Tuning a minibinder against a Marinagarivorans DUF3806 protein

The target is a DUF3806 domain-containing protein from Marinagarivorans, and the sequence used here may be just one domain of it.

Target sequence: MLKTILPLSALLLALYTTDSHADETNNDVTLSELSWIDKKYFEKQRQVVDNLGRENFGTRLRHNKMDIALLQRILDGQHVTIYEVDKHRAIGIAFGDIYVAEKGWQWREYKDKQGRSHGVCLPKTEHCVFPISMFTRRLRVTTEHDVERVYQKGLDLMSGVGPKLPYSVPEEPEKPQKDYGKKRTIIVPYL

Starting binder, a minibinder of 64 residues: MDIADLSDEELLERKFATSKAISAYKRRHGNPDPDKDPEFGSLIELHRRYLAEIDRAMEEAARR

The two are predicted to dock like this:
């Protein structure tokens, strides 16, 4: 809804001035579990996408990376018009499920000062993508859609910001990441 | 009758039933323009109203 479209500011704050203080002032994001009505709505919307696949192609929603092809077929065949905003949300929910299945990210309610939205977030972090708005905004533009490319962009946005692995991650003591600033304008959603 | 008085389950049921009615209408009439087809426009608007109430219910659940 509101446009903390980017988890970017949280990342920059974490690297920048955070010296240690839990009671800080930061402009906090609250992540919580989806409510029961959110879960029911998502469940029914997944059924909508499954029905679209079955009715038009004899294909089931699989809730994993194979669904990229299904979503692409639904969009290419114009089985959802631009007036069917709620079905755009259904597409976005099915799209977000792919990140959950492939990467272990989690659907969360994401709240900040601008409002709330549904994000798919890296575990133990406040870094999220917002698959529903990624699609609903694009579907209103009538440009050609490339689901695989949008999926990859979400992976790219989240690369390098996950929690440290339990094993020693290759550190780069000689390569300070001061190049962050050079990509500051790029950290805006990649298009 | 009043959308605001529906339980969350009833609200979901009616919203998705309206979505099915929209799909059935499209199968019979193609993809009509809701600005030029008042019957279709009314279905789209009713659906939008149910969706707005679902969004409100989700927002209220989040405030708890």
């Amino acid at each position: 809804m509101l446009k903390t479209i980017l988890p970017l500011s949280a990342l920059l704050l974490a690297l920048y001035t955070t010296d240690s203080h839990a009671d800080e002032t930061n402009n906090d994001v609250t992540l919580s579990e989806l409510s029961w009505i959110d879960k029911k709505y998502f469940e029914k919307q997944r059924q909508v996408v499954d029905n679209l696949g079955r009715e038009n192609f004899g294909t089931r929603l699989r809730h994993n990376k194979m669904d990229i092809a299904l979503l692409q077929r639904i969009l290419d065949g114009q089985h959802v018009t631009i007036y069917e905003v709620d079905k755009h949300r259904a597409i976005g929910i099915a799209f977000g499920d792919i990140y959950v299945a492939e990467k272990g990210w989690q659907w969360r309610e994401y709240k900040d000062k601008q409002g709330r939205s549904h994000g798919v977030c890296l575990p133990k972090t406040e870094h999220c993508v917002f698959p529903i708005s990624m699609f609903t905004r694009r579907l209103r533009v009538t440009t050609e859609h490339d689901v695989e490319r949008v999926y990859q962009k979400g992976l790219d946005l989240m690369s390098g910001v996950g929690p440290k692995l339990p094993y020693s991650v290759p550190e780069e003591p000689e390569k300070p990441q001061k190049d962050y600033g050079k990509k500051r304008t790029i950290i805006v959603p990649y298009l | 009758m009043d959308i605001a008085d529906l339980s969350d389950e009833e609200l979901l049921e009616r919203k998705f039933a309206t979505s099915k009615a929209i799909s059935a209408y499209k199968r019979r009439h193609g993809n009509p323009d809701p600005d030029k087809d008042p019957e279709f426009g009314s279905l789209i608007e009713l659906h939008r109203r149910y969706l707005a109430e679902i969004d409100r219910a989700m927002e209220e659940a989040a405030r708890r």

The site runs along a target helix carrying W36, I37, Y41, K44, Q45 and V48. It continues across a largely polar stretch from Y83 to R89 and out to strands bearing E109, K111, R116 and H118. The binder meets it with two helices.

Every structure and every change in binding here is computed by a model, and none is measured. Each mutant is built on the running best, initially the starting design, and compared with it. Mutations always name binder residues.

Does D8→P + L12→F enhance predicted affinity over the running best? Both sit in the first helix, where D8 rests against the target's W36 and I37, and L12 against its K40, Y41 and K44.

Result: No, predicted affinity is greatly diminished. The model cannot place the binder with confidence. Proline may disturb the helix and phenylalanine may crowd the site, but their effects cannot be separated.

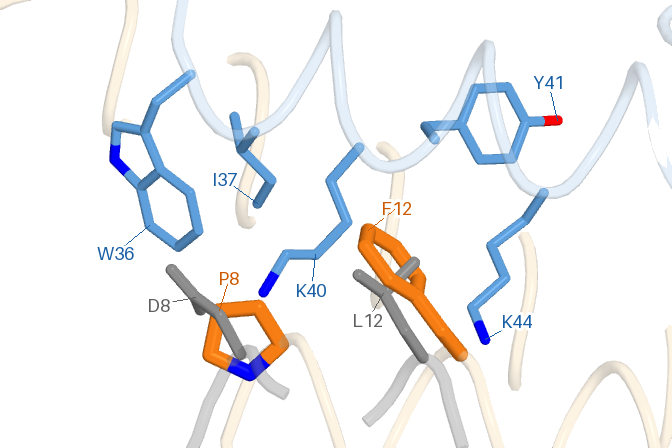
D8→P and L12→F near the target's W36, I37 and Y41, with old side chains gray, new ones orange and target residues blue. The close-ups each come from a single predicted structure, whose polar contacts are dashed; the discussion ignores those that don't recur across predictions.

Is it true that D8→Y alone would leave predicted binding unaffected? The aspartate lies against the target's W36 and I37.

Result: No, predicted binding drops sharply, and no reliable pose emerges. An aromatic ring might seem a natural partner for those hydrophobic residues, but this spot may need something small and acidic, which also suits the start of a helix.

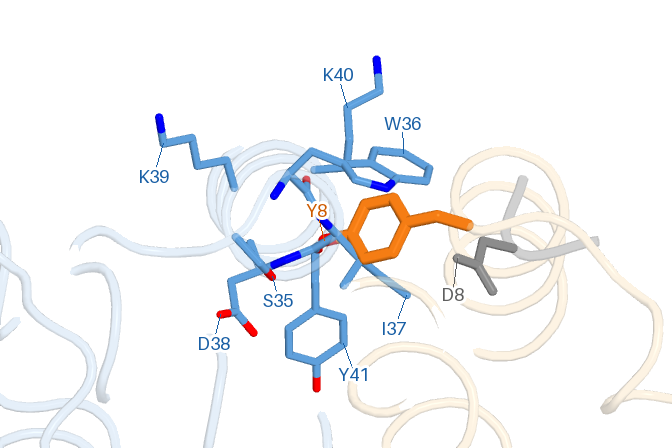
D8→Y laid onto the earlier pose, beside target residues S35 to Y41.

Does the binder attach better in the model after L12→A + E59→D + A61→Y + R63→K? L12 sits against the target's K40, Y41 and K44. In the second helix, E59 forms a salt bridge with the target's R116 and A61 grazes its S35 and I37, while R63, in the tail, brushes its K111.

Result: No, it is predicted to attach far less well, with no dependable placement. Shrinking L12 plausibly removes useful packing, though any of these mutations could contribute.

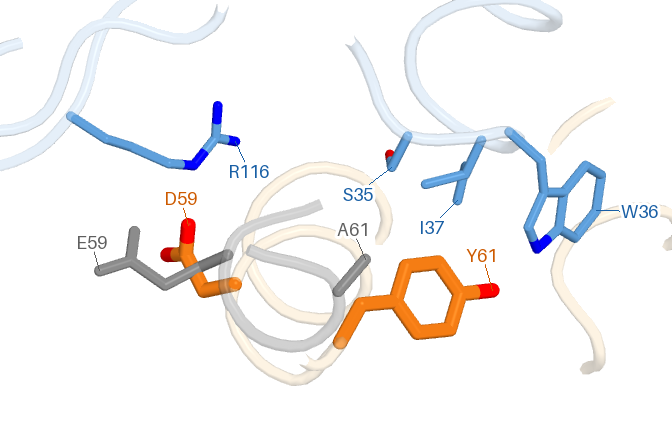
E59→D and A61→Y laid onto the earlier pose, near the target's S35, W36, I37 and R116.

If the binder carried A57→R + E59→A, would its predicted binding get stronger? A57, in the second helix, only just reaches the target's I37, and E59 pairs with the target's R116.

Result: Yes, it is predicted to get stronger, and both mutations join the running best. The pose shifts: R57 lies on the target's I37, A59 meets its R116, and the binder's A62 gains contact with its E109. Arginine's long hydrocarbon stem may cover I37 better than alanine can. Whichever mutation matters more, the salt bridge at 59 appears dispensable.

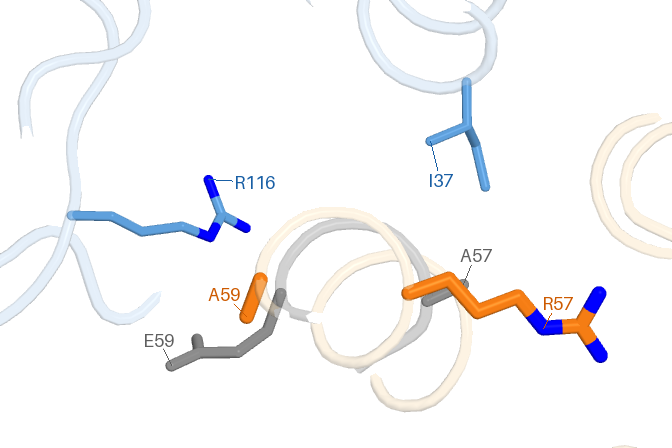
A57→R and E59→A with the target's I37 and R116.

What is the predicted effect of K15→R + A52→G on complex formation? K15, in the first helix, makes a salt bridge to the target's D86. A52, in the second, has no lasting target contact.

Result: Complex formation is predicted to be strongly disfavoured. R15 keeps the bridge and adds a hydrogen bond to the target's Q45, but the binder moves. Its F16 leaves the target's Y41 and Q45, and its D55 loses a backbone hydrogen bond with the target's R116. The larger arginine may displace one helix, or glycine may loosen the other.

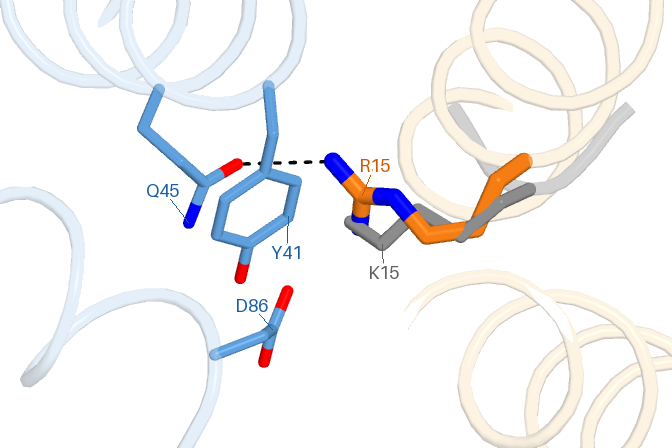
K15→R among the target's Y41, Q45 and D86.

Compared with the running best, does A62→V improve predicted binding? A62 ends the second helix and touches the target's E109.

Result: No, predicted binding declines steeply. V62 touches both E109 and R116 on the target, while the binder's D55 loses its backbone hydrogen bond with R116. This position may have little room, and valine also suits a helix less well than alanine.

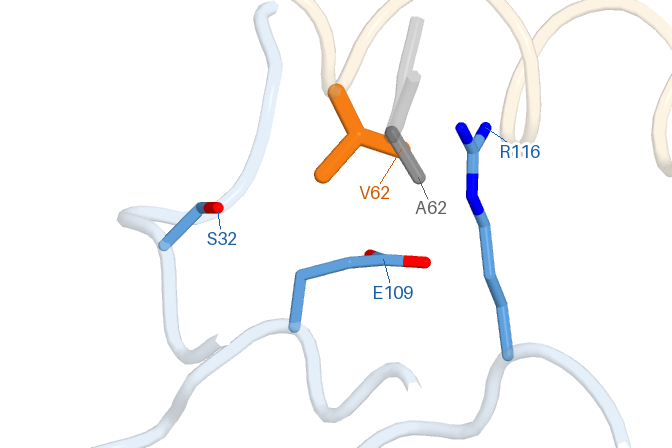
A62→V near the target's S32, E109 and R116.

Does E9→D + R27→E + L51→S + R63→K enhance predicted affinity? E9 leans on the target's W36, R27 has no stable partner, L51 in the second helix lies against the target's Y41 and R89, and R63 skims its K111.

Result: No, predicted affinity is much diminished. D9 finds a salt bridge with the target's K40, but E27, S51 and K63 hold no steady contact. In the shifted pose, the binder's D8, I54 and A59 come away from the target's W36, Y41 and R116 respectively. Losing leucine's hydrophobic bulk is a reasonable suspect, though it is not tested alone.

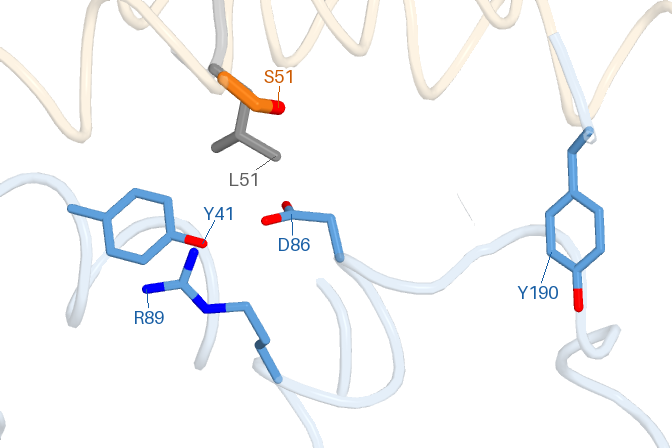
L51→S with the target's Y41, D86, R89 and Y190.

Is it true that L12→W + F16→V + R57→F + M58→R would leave predicted binding unaffected? L12, F16 and M58 surround the target's Y41, with F16 also reaching its K44, Q45 and V48, and M58 its I37 and D38. R57 covers the target's I37.

Result: No, predicted binding falls a long way, and the model settles on no convincing pose. Reshaping so much of the hydrophobic contact, and putting a charge into it, probably spoils the fit.

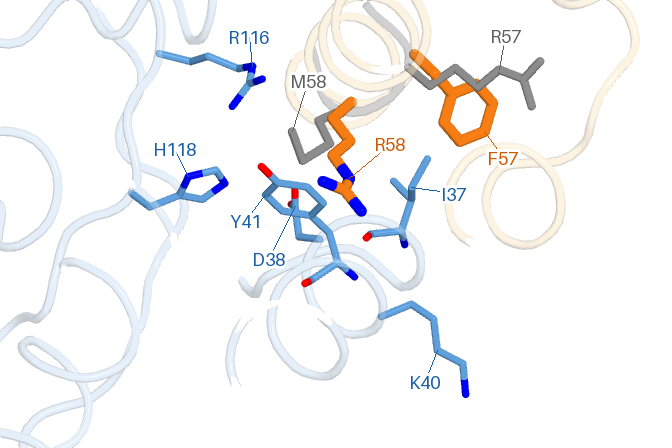
R57→F and M58→R laid onto the earlier pose, near the target's I37, D38, Y41 and R116.

Does the binder attach better in the model after F40→V + A59→Q? Both are in the second helix, where F40 makes no consistent target contact and A59 touches the target's R116.

Result: No, it is predicted to attach about as before, so the running best stands. V40 stays clear of the target and Q59 only brushes R116, suggesting that close packing at 59 is not essential.

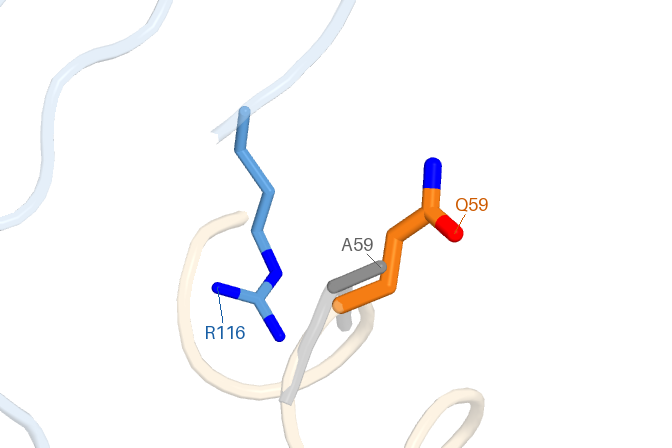
A59→Q beside the target's R116.

If the binder carried R63→Y, would its predicted binding get stronger? This tail arginine makes only glancing contact with the target's K111.

Result: No, it is predicted to weaken greatly instead. Y63 does settle against K111, but the pose moves and the binder's D55 loses its backbone hydrogen bond with the target's R116. The ring may win its local contact at the expense of the overall fit.

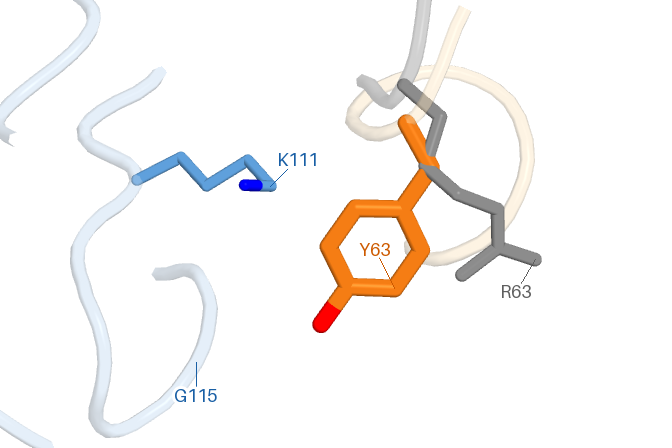
R63→Y near the target's K111 and G115.

What is the predicted effect of F16→D on complex formation? F16, in the first helix, spreads across the target's Y41, K44, Q45 and V48.

Result: Complex formation is predicted to be favoured, and D16 enters the running best. The aspartate hardly reaches the target's K44 and V48, but the binder shifts so that its K15 lies against the target's Y41 and D86 and hydrogen bonds to Q45. Removing the ring may let this neighbour settle in. The backbone hydrogen bond between the binder's D55 and the target's R116 disappears here too, so its loss alone cannot explain the earlier declines.

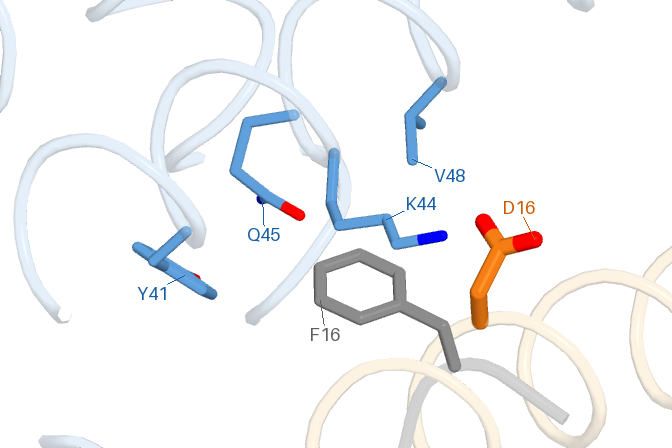
F16→D with the target's Y41, K44, Q45 and V48.

Compared with the running best, does L51→A + A62→N improve predicted binding? In the current pose, L51 touches the target's D86 and A62 its E109.

Result: No, predicted binding declines. Both new residues keep those partners, and the binder's D55 even gains a salt bridge with the target's R116. The contacts do not explain the drop, though it fits a preference for bulk at 51 or a small residue at 62.

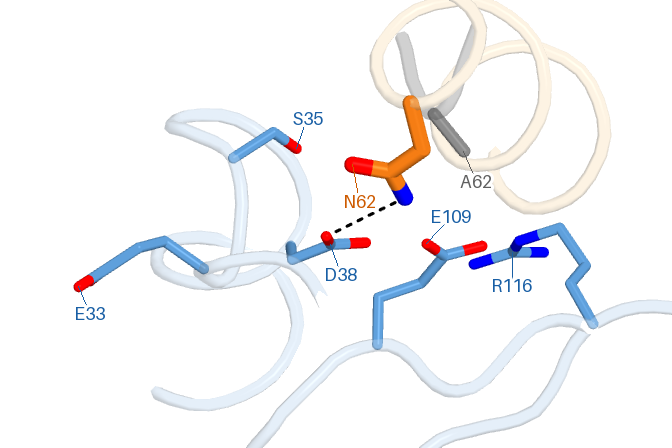
A62→N near the target's D38, E109 and R116.

Does D8→I + S19→E + I44→L + H47→W enhance predicted affinity? D8 rests on the target's W36 and I37, and S19 grazes its K87. From the second helix, I44 meets the target's Y83 and H47 its D86.

Result: No, predicted affinity is severely diminished, with no trustworthy pose. Replacing D8 is again a suspect, and tryptophan may be too large beside the target's D86.

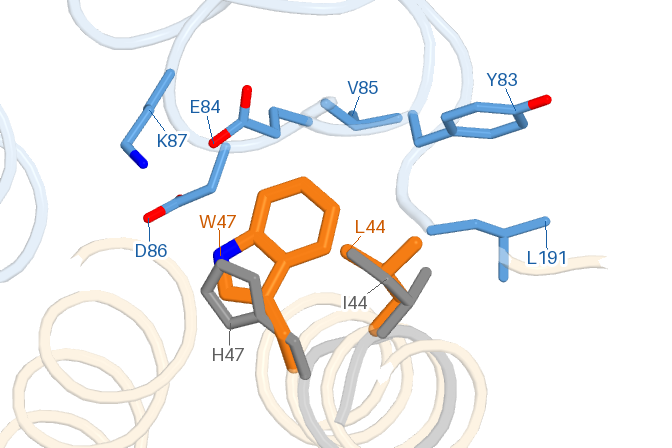
I44→L and H47→W laid onto the earlier pose, beside target residues Y83 to K87.

Is it true that D8→Q + L51→E + M58→A + A59→G would leave predicted binding unaffected? D8 contacts the target's W36 and I37, L51 its D86, M58 its I37, D38, Y41 and H118, and A59 its R116.

Result: No, predicted binding drops heavily, and the binder's placement is uncertain. Besides the loss of D8, likely costs include an acid facing the target's D86, a gap where methionine was, and a helix softened by glycine.

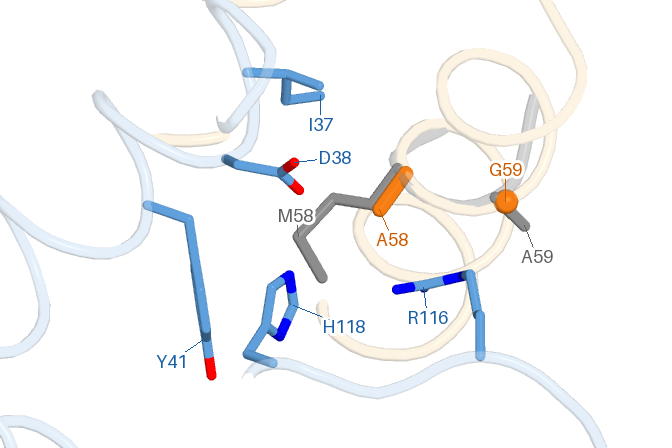
M58→A and A59→G laid onto the earlier pose, near the target's I37, Y41, R116 and H118.

Does the binder attach better in the model after K15→Y + K26→N + L51→N + D55→W? K15 contacts the target's Y41 and Q45, and L51 its D86. K15, K26 and D55 form salt bridges with the target's D86, E84 and R89 respectively, and K26 also sits near the like charge of its K87.

Result: No, it is predicted to attach much less well. Y15, N26 and N51 hydrogen bond to the target's Q45, E84 and D86, and W55 spreads over its Y41, R89, H118, E171 and P173. But the salt bridges are gone, and the shift pulls the binder's L12 off the target's K44 and its H47 off D86. The new contacts apparently cannot make up for the lost charge pairing and altered fit.

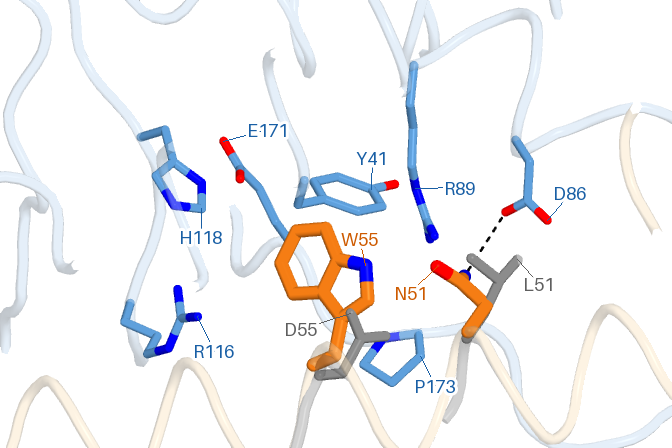
L51→N and D55→W near the target's Y41, D86, R89 and H118, with the old binder laid onto the new pose.

If the binder carried K15→Q + D16→F + T18→V + H47→N, would its predicted binding get stronger? K15 engages the target's Y41, Q45 and D86, D16 skims its K44 and V48, T18 has no regular partner, and H47 rests on the target's D86.

Result: Yes, it is predicted to get stronger, and this mutant becomes the running best. Q15 keeps the hydrogen bond to the target's Q45, N47 makes one to D86, and V18 stays out of contact. The restored F16 now lies on the target's K44, Q47 and V48, away from Y41. The binder's L12 leaves the target's K44, which pairs with the binder's E13, while the binder's S19 hydrogen bonds to the target's D86 and K87. No mutation can be credited alone, but the value of phenylalanine at 16 seems to depend on its neighbours.

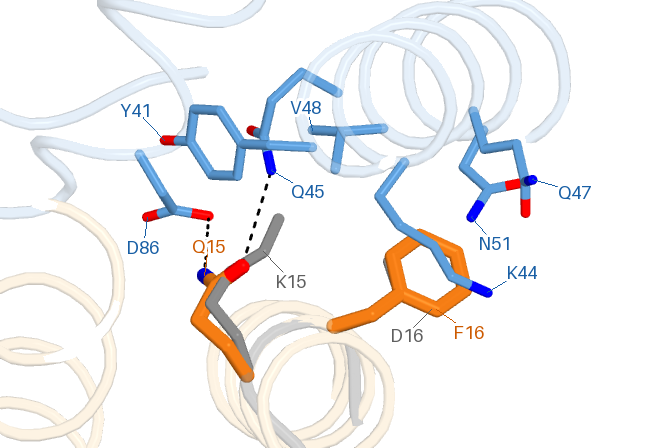
K15→Q and D16→F near the target's K44, Q45, Q47, V48 and D86, with the old binder laid onto the new pose.

That mutant is the best overall, with a confidently modelled interface and far better predicted binding than the start. It carries K15→Q + T18→V + H47→N + A57→R + E59→A.

Final sequence: MDIADLSDEELLERQFAVSKAISAYKRRHGNPDPDKDPEFGSLIELNRRYLAEIDRRMAEAARR

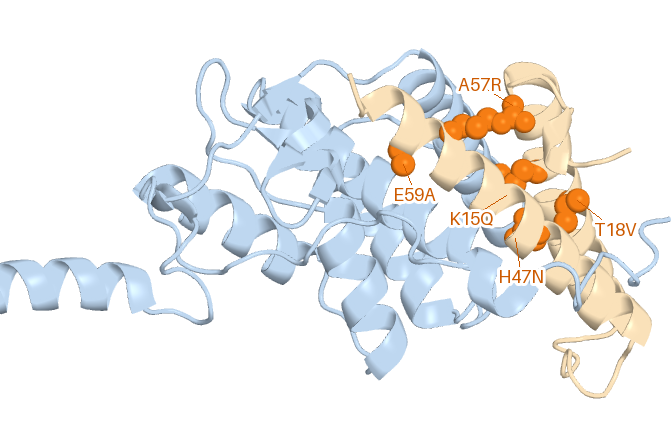
The final complex, with the target pale blue, the binder pale orange and side chains that differ from the start as orange spheres.

The predictions favour a binder that covers the target's Y41 with flexible or branched hydrophobic side chains, here L12, L51, I54 and M58. Beside them, the binder's D8 sits on the target's W36 and I37, and the long R57 lies over I37. Every mutant replacing D8 loses its pose, although only tyrosine is tried alone.

Across the polar part of the site, the predictions favour modestly sized hydrogen bonding residues: the binder's Q15 for the target's Q45, its S19 and N47 for D86, and its S19 and S23 for K87. Opposite charges complete the interface, with the binder's E13, K26, R27 and D55 pairing with the target's K44, E84, E55 and R89. Binder position 16 can take aspartate or phenylalanine depending on its surroundings, and 59 needs no salt bridge.

The predictions argue against tyrosine at binder positions 8 and 63, against enlarging A62, and, on the weaker evidence of combined mutations, against shrinking or adding polarity to L12, L51 and M58. An added contact seems worthwhile only when the rest of the binder stays well seated.